Designing a minibinder against a hemerythrin-like protein

The target was a hemerythrin-like domain-containing protein from Pseudomonadota, possibly one domain of a longer chain.

The target sequence: MTLLEWKDEYLLGMNELDFEHRDLFDCVNEIYEQCSHKADFETVAVCLGRLHARLAAHFALEENTMREMKNPHYAGHKAEHDRFLDEVTGIVADFKEDFTYEDVDNFAHLVQAWIVGHITTYDRQLVEHGH

The starting binder, a minibinder of 88 residues: MSFKEELKEAMKNMSSEEKIEFLANVMAILWILAFKAENNEEAAKELEELFDLLEKLYSDSEDEYDKAILKAIKKIRKRFEKKKKKNQ

Predicted complex (target, then binder):
């Protein structure tokens, strides 16, 4: 069981995006917490669905911001968003009552690793271009 | 005023942060309905009606953020439709 720790180095200096990144961390940590409590299928399913929805909304916000700024990294950034969202959608859509907490924990780790990597690489590029 | 019109009016006054929280809660309901829809005809109808409502709710907005959300909703809907065909 691993709780995702928010760090100041993840801050981009853009309030709306920084808020959304914080919410994603909270959603991942809720999944870890529900696994530790052995929550039932419907409770875990709600957590997965909330994470999926917030991820989709966050990607939409970032893509809009990049397009309006005419950021040269938009196409690559959007491609990474689309690829990951498709993967998450497939995992959540395949979630069933016979799930294991190990699989849910592995999914949470997948999302955690992706978010941290994305913030420190692609989202950082968004902020640096805006100057 | 219909429920759809009341919802549209409420959303006009939401900040971006409030819209995202609202969307997350509605999408959690969508996933619960989708899980039930495989074996529950009433849940399947509710899921389709909710997708129809969400798409219509965002279809009239000129806000670029709302347009991006609409694209996300449509992408998720396509995924559910593909999943239902595979599970037949």
């Amino acid at each position: 069981m691993t709780l995702l720790e928010w760090k100041d180095e993840y801050l981009l200096g853009m309030n709306e995006l920084d808020f959304e990144h914080r919410d994603l961390f909270d959603c991942v940590n809720e999944i870890y917490e529900q696994c530790s409590h052995k929550a039932d299928f419907e409770t875990v399913a709600v957590c997965l669905g909330r994470l999926h929805a917030r991820l989709a909304a966050h990607f939409a916000l970032e893509e809009n911001t990049m397009r309006e700024m005419k950021n040269p990294h938009y196409a690559g950034h959007k491609a990474e968003h689309d690829r990951f969202l498709d993967e998450v959608t497939g995992i959540v859509a395949d979630f069933k009552e016979d799930f294991t907490y190990e699989d849910v924990d592995n999914f949470a780790h997948l999302v955690q690793a992706w978010i941290v990597g994305h913030i420190t690489t692609y989202d950082r590029q968004l902020v640096e271009h805006g100057h | 005023m219909s429920f759809k019109e009341e919802l549209k009016e409420a959303m006009k006054n939401m900040s971006s942060e409030e819209k995202i929280e609202f969307l997350a809660n509605v999408m959690a309901i969508l996933w619960i309905l989708a899980f039930k829809a495989e074996n529950n005809e009433e849940a399947a109808k509710e899921l389709e009606e909710l997708f129809d409502l969400l798409e219509k709710l965002y279809s009239d907005s000129e806000d670029e953020y709302d347009k991006a959300i609409l694209k996300a909703i449509k992408k998720i809907r396509k995924r559910f439709e593909k999943k239902k065909k595979k599970n037949q």

The site lay mostly on target helices. It combined small residues such as Gly49, Ala53 and Ala60 with larger hydrophobic ones such as Phe41, Leu61 and Val92, along with His52 and charged groups including Arg50, Arg54 and Asp82. The binder faced it with its second and fourth helices. Each round mutated the running best, initially the starting binder. All structures and effects described here were predicted by a model, and none was tested by experiment.

Round 1. When Ile32 to Leu, Glu64 to Gln and Ala68 to Glu were introduced, the predicted complex was about as tight as before. Binder residue 32 shifted from the target's Val46 to its Glu42, and residue 64 still only grazed the surface. The binder's new Glu68 formed a salt bridge with target Arg67 but sat near the like-charged Glu63, so gains and losses may have cancelled. The starting design stayed in place.

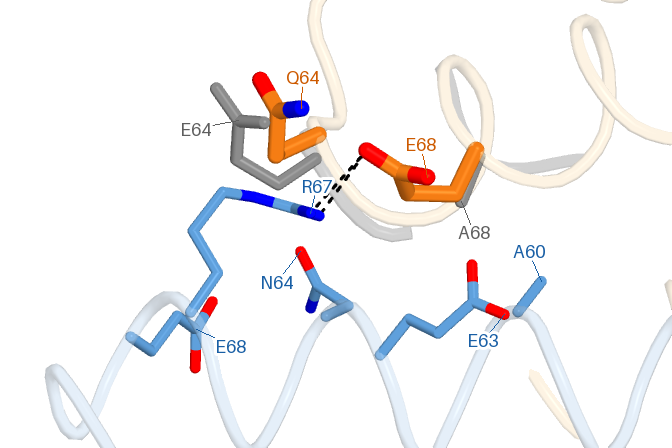
Ala68 to Glu and Glu64 to Gln near target Ala60, Glu63, Asn64, Arg67 and Glu68, with old side chains gray, new ones orange and target residues blue. Dashes in these pictures mark polar contacts in a single prediction; a bond that most other predictions lack is treated as absent in the text.

Round 2. Under Glu17 to Leu, Phe35 to Leu and Ala68 to Tyr, the computed affinity moved downward, and the variant was dropped. The original residues had lain against the target: Glu17 on Phe19, Phe35 on Phe41, Ala45 and Phe95, and Ala68 on Ala60. The variant could not be placed reliably, so neither a smaller residue 35 nor a bulkier residue 68 could be singled out.

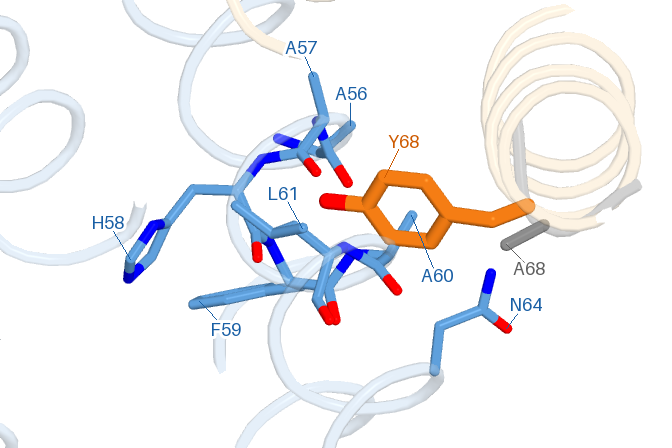
Ala68 to Tyr, laid onto the earlier pose, near target Ala56, Ala57, Ala60 and Leu61.

Round 3. With Ala28 to Asp, Ile69 to Leu and Arg79 to Tyr, the binder was expected to hold the target much as before. Asp28 paired with target Arg50, Leu69 reached Ala57 and Leu61, and Tyr79 spread from Thr89 onto His52, Val92 and Ala93. But the binder's Glu21 and Asn25 lost their links to Arg50, suggesting that the arginine had merely changed partners. Nothing was kept.

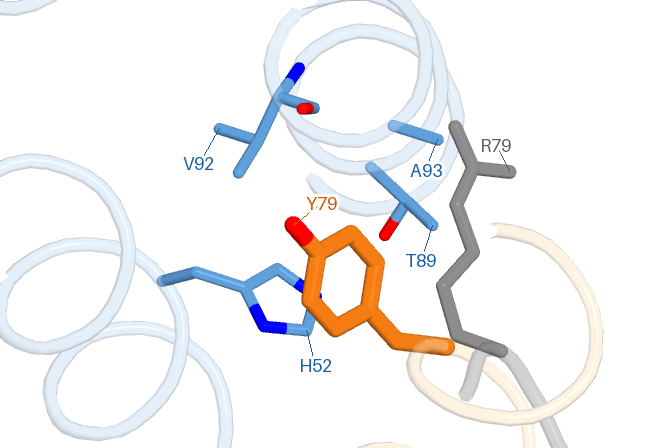
Arg79 to Tyr, with the old binder laid onto the new pose, near target His52, Thr89, Val92 and Ala93.

Round 4. It seemed that Lys75 to Arg, placed in the running best, was inconsequential for predicted binding. The arginine retained the salt bridge to target Asp82, added one to Glu63 and touched Leu85. It remained near the positive Lys78, however, and binder Ala24 left target Arg54. The added contacts brought no net benefit, and the lysine stayed.

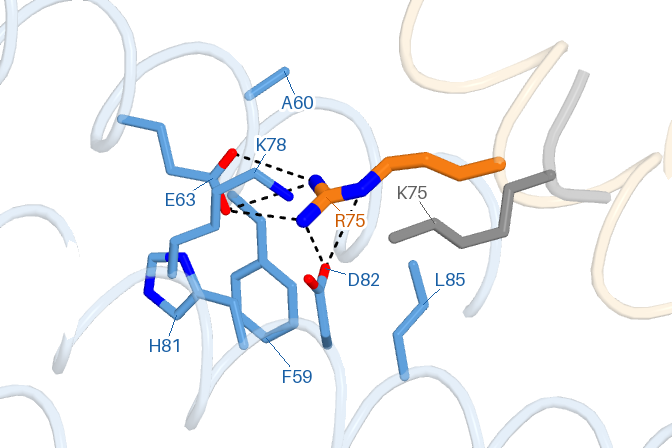
Lys75 to Arg near target Glu63, Lys78, Asp82 and Leu85.

Round 5. According to the prediction, Ile20 to Leu, Ala28 to Ser and Lys75 to Arg made the binder no better or worse at holding the target. Residue 20 moved from target Glu20 to Arg54, while residue 28 traded packing against Arg50 for a hydrogen bond to the Val46 backbone. Arg75 behaved as in the previous round. The running best was unchanged.

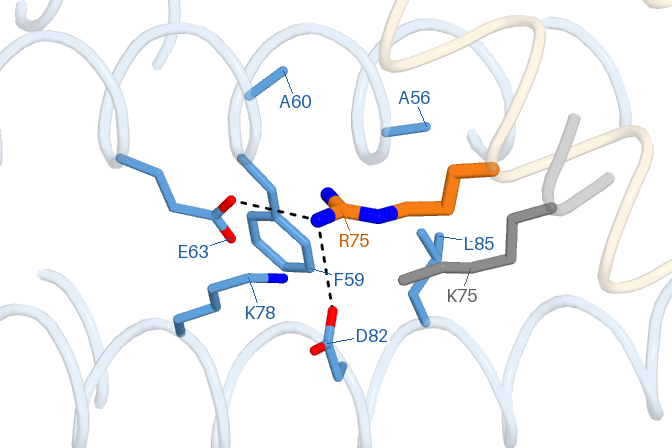
Lys75 to Arg beside target Ala60, Glu63, Lys78, Asp82 and Leu85.

Round 6. When Met27 to Phe, Lys75 to Tyr and Ile76 to Lys were introduced, the modelled complex was weaker, and the set was discarded. Met27 had rested on target Ala53, Lys75 had paired with Asp82, and Ile76 had covered His52 and Ala56. No dependable pose emerged. Crowding, a lost salt bridge and a charge in a packed position were all plausible causes.

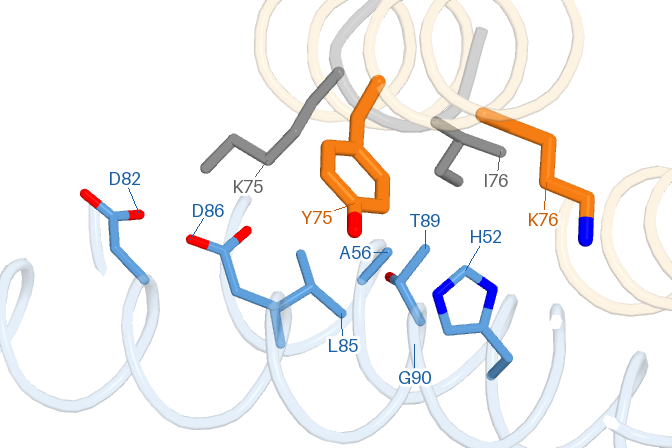
Lys75 to Tyr and Ile76 to Lys, laid onto the earlier pose, near target His52, Ala56, Asp82 and Leu85.

Round 7. Under Trp31 to Met, Tyr65 to His and Ile69 to Arg, predicted affinity fell, and these too were left behind. Trp31 had lain against target Gly49, His52, Val92 and Ala93, hydrogen bonding to His52. Tyr65 had touched Leu61, and Ile69 had no steady partner. The model found no convincing arrangement for the variant. Losing the broad indole ring was a reasonable suspect, though it was not isolated.

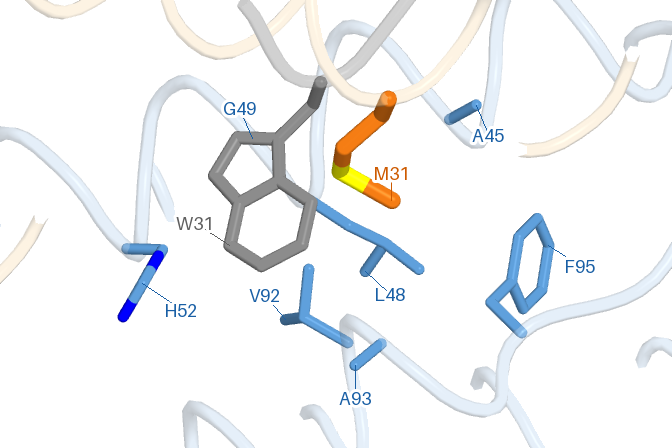
Trp31 to Met near target Gly49, His52, Val92, Ala93 and Phe95.

Round 8. With Glu64 to Phe, the binder was predicted to bind far more avidly. The glutamate had hardly reached the target, whereas the ring lay across its Ala60, Leu61 and Asn64. Other contacts shifted too, with binder Met27 reaching target His52, Tyr65 reaching Ala57 and Ile69 reaching Ala53. Covering this largely nonpolar patch probably buried greasy surface and helped seat the fourth helix. This became the running best.

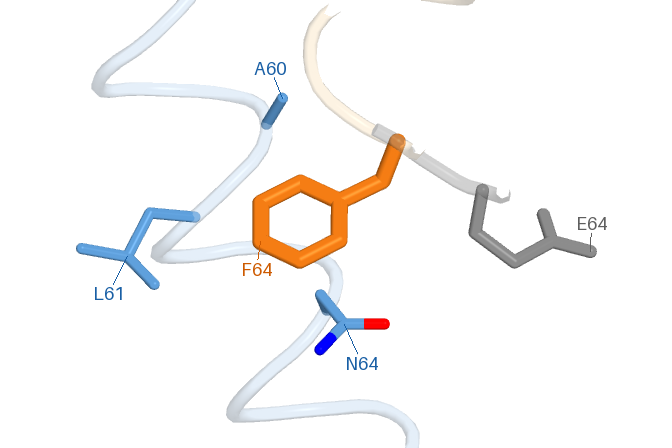
Glu64 to Phe, with the old binder laid onto the new pose, near target Ala60, Leu61 and Asn64.

Round 9. Trp31 to Tyr, placed in that design, seemed unfavorable to modelled binding. Tyrosine preserved the hydrogen bond to target His52 but shifted toward Ala45, Leu48 and Gly49, giving up Thr89 and Ala93. The binder's Phe35 also slid off target Ala45, Val92 and Phe95. The shape of tryptophan apparently mattered beyond its hydrogen bond, and it was retained.

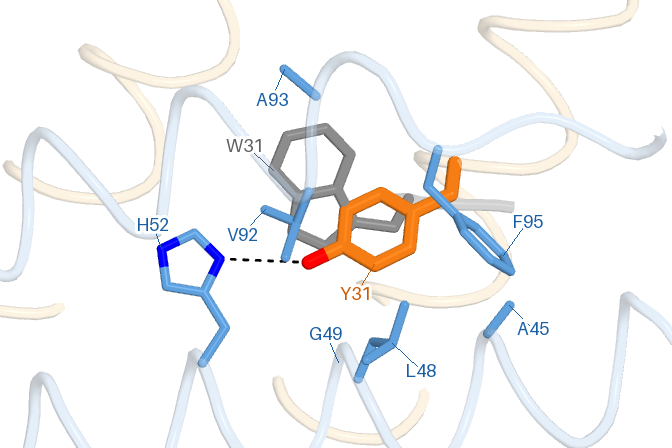
Trp31 to Tyr near target Ala45, Leu48, Gly49, His52, Val92 and Ala93.

Round 10. According to the prediction, Lys36 to Glu made the binder worse at holding the target. The lysine had formed a salt bridge with target Glu42, while the glutamate lost it and lay near Glu97. This acidic edge of the site appeared to prefer a positive partner, so Lys36 stayed.

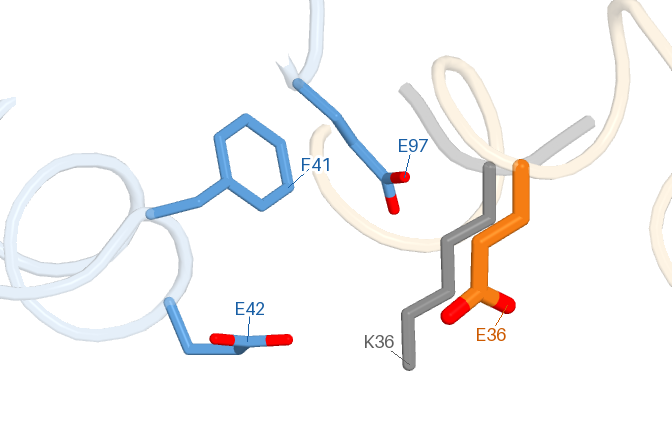
Lys36 to Glu near target Phe41, Glu42 and Glu97.

Round 11. When Ala28 to Ser, Ala34 to Val and Lys75 to Arg were introduced, the computed complex was tighter, and all three were carried forward. Ser28 still packed against target Val46 and added hydrogen bonds to the backbone of Val46 and Arg50. Residue 75 switched its salt bridge from target Asp86 to Asp82, and residue 34 made no lasting contact. Ser28 and Arg75 had brought no gain in round 5, so the Phe64 background or Val34 may have mattered.

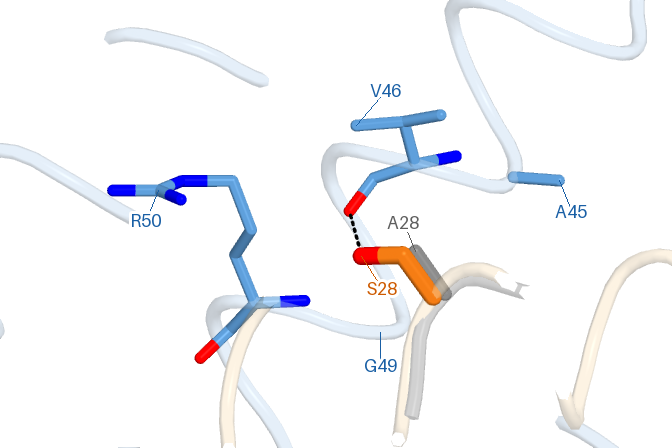
Ala28 to Ser near target Ala45, Val46, Gly49 and Arg50.

Round 12. Under Lys36 to Glu, Phe64 to Glu and Arg75 to Glu, the expected affinity dropped steeply, and the variant was rejected. Glu36 lost the bridge to target Glu42, and Glu75 exchanged attraction to Asp82 for proximity to the like-charged Asp86. Binder Glu64 found target Arg67 but abandoned the patch the ring had covered. Each change could have contributed.

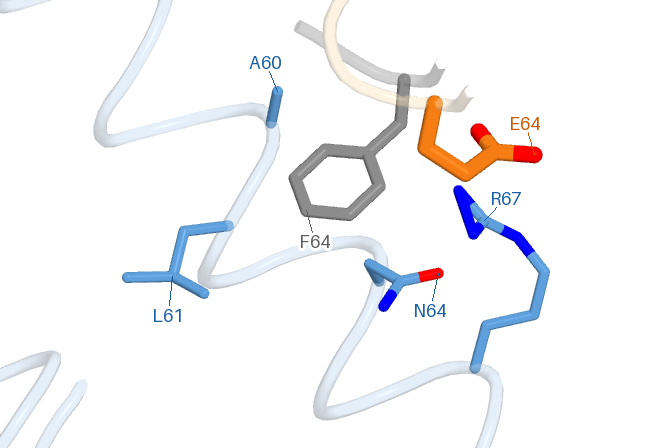
Phe64 to Glu near target Ala60, Leu61, Asn64 and Arg67.

Round 13. With Phe64 to Asp, the binder was predicted to bind much less avidly. Aspartate also bridged to target Arg67, but it left Ala60, Leu61 and Asn64 uncovered, and binder Tyr65 lost hold of Leu61. This single mutation suggested that a salt bridge was a poor substitute for aromatic packing here. Phe64 stayed.

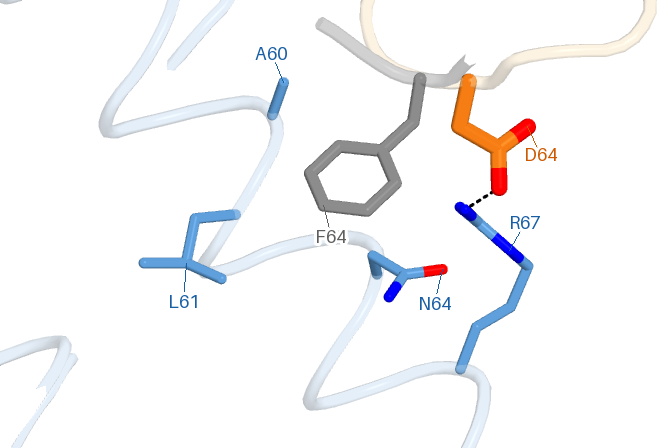
Phe64 to Asp near target Ala60, Leu61, Asn64 and Arg67.

Round 14. It seemed that Leu23 to Tyr and Ile69 to Gln were together favorable to predicted binding, and they joined the running best. Gln69 kept the packing against target Ala53 and added a hydrogen bond to its backbone. Tyr23, like the leucine, only brushed Ala53. Binder Asn25 also regained its hydrogen bond to target Arg50. The added polar contacts may have helped, but the two mutations were not separated.

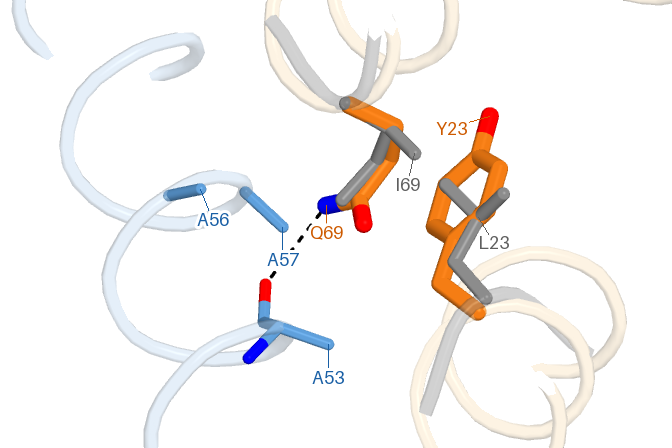
Ile69 to Gln and Leu23 to Tyr near target Ala53, Ala56 and Ala57.

Round 15. According to the prediction, Phe64 to Leu weakened the binder's hold. Leucine still touched target Ala60 and Asn64 but no longer reached Leu61, and binder Asn25 and Ser28 lost their hydrogen bonds to target Arg50. A hydrophobic side chain alone was apparently insufficient without the reach of a ring, and phenylalanine remained.

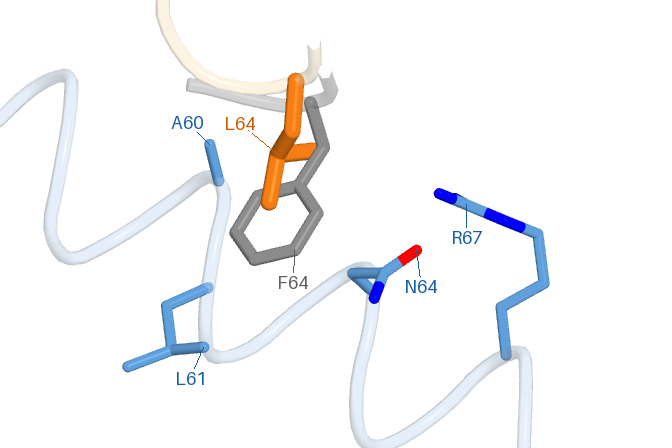
Phe64 to Leu near target Ala60, Leu61, Asn64 and Arg67.

Round 16. When Glu38 to Asp and Ala72 to Val were introduced, the modelled complex was essentially no different. Residue 38 lost a marginal contact with target Lys96. Val72 pressed more firmly on target His52, but binder Met27 left that histidine, so the extra bulk may only have redistributed the packing. Neither mutation was adopted.

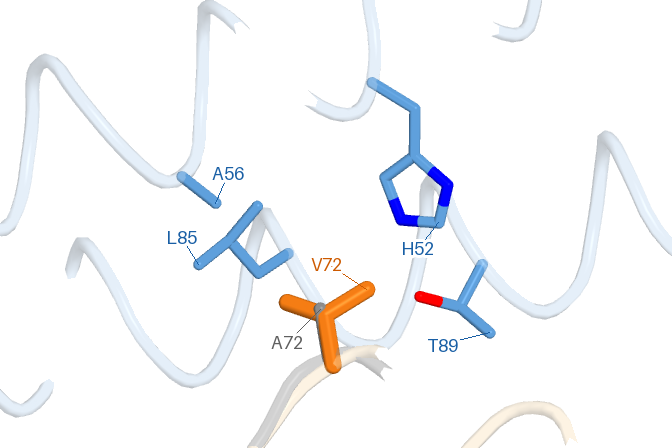
Ala72 to Val near target His52, Ala56, Leu85 and Thr89.

Round 17. Under Ile32 to Leu and Phe64 to Tyr, the computed affinity hardly moved. Leu32 kept its contact with target Glu42 and added Val46. Tyr64 covered target Ala60, Leu61 and Asn64 just as phenylalanine had, consistent with the ring being the important feature. The running best stood.

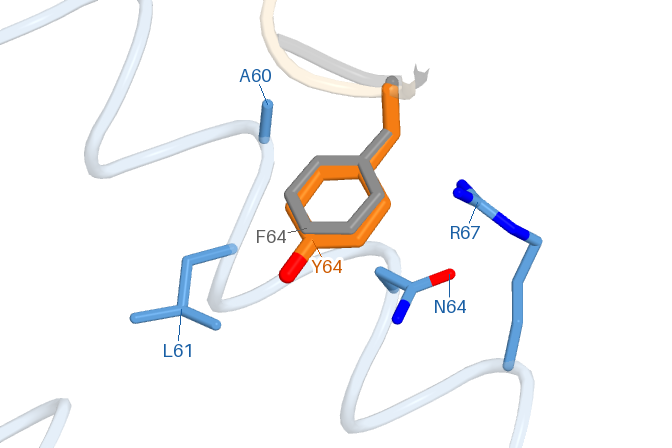
Phe64 to Tyr near target Ala60, Leu61, Asn64 and Arg67.

Round 18. With Ile76 to Leu, the binder was expected to bind less avidly. The side chain moved from target His52 to Thr89, and binder Ser28 lost its hydrogen bond to the backbone of target Arg50. Since these residues are isomers, the position of the branch probably determined the fit against the histidine. Ile76 was kept.

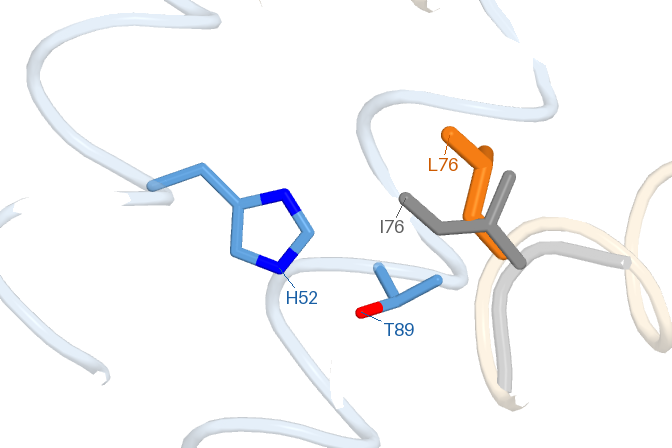
Ile76 to Leu near target His52 and Thr89.

Round 19. Tyr65 to Ser, placed in the running best, seemed inconsequential for predicted binding. The tyrosine had hydrogen bonded to target Glu20 and packed against Ala57 and Leu61, while serine merely skimmed Ala60. The contacts did not explain why that loss cost so little. The mutation was not carried forward.

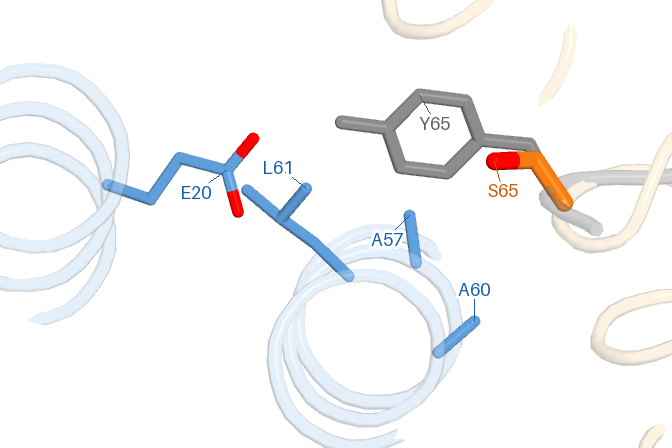
Tyr65 to Ser near target Glu20, Ala57, Ala60 and Leu61.

The best design overall was the one from round 14, carrying Leu23 to Tyr, Ala28 to Ser, Ala34 to Val, Glu64 to Phe, Ile69 to Gln and Lys75 to Arg. It was predicted to bind far better than the start, with a confidently modelled interface.

The final sequence: MSFKEELKEAMKNMSSEEKIEFYANVMSILWILVFKAENNEEAAKELEELFDLLEKLYSDSEDFYDKAQLKAIKRIRKRFEKKKKKNQ

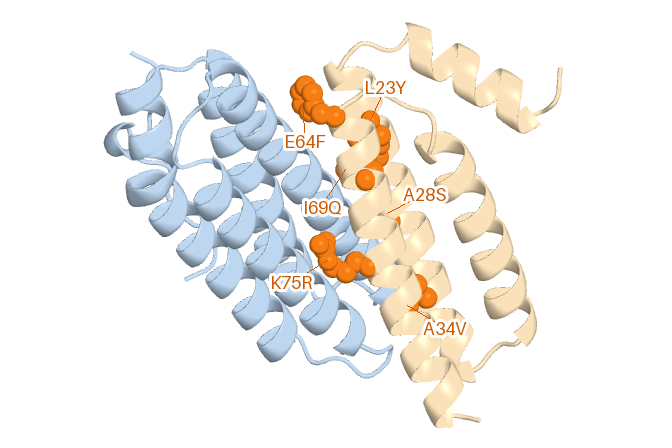
The whole final complex, with the target pale blue, the binder pale orange and side chains that differ from the start as orange spheres.

What, then, did this target want? Above all, the predictions favored an aromatic ring at binder position 64, Phe or apparently Tyr, over target Ala60, Leu61 and Asn64. They also favored Trp31 against target His52, Thr89, Val92 and Ala93, and Ile76 against His52. Binder Met27 and Phe35 extended this packing, though neither was mutated alone.

Around that core, the predictions favored a positive residue at binder position 36, facing target Glu42. The best design also placed Arg75 by the target's Asp82 and Asp86, Glu21 by its Arg50 and Arg54, and Ser28 and Gln69 where they could hydrogen bond to its backbone. Those choices were less firmly established, because the serine, glutamine and arginine gained only in combinations and Glu21 was never varied.

The predictions argued against an acid or leucine at binder position 64, tyrosine at 31, leucine at 76 and glutamate at 36. Added salt bridges were no guarantee of progress, and the models most clearly rewarded side chains whose shape matched the target's nonpolar patches.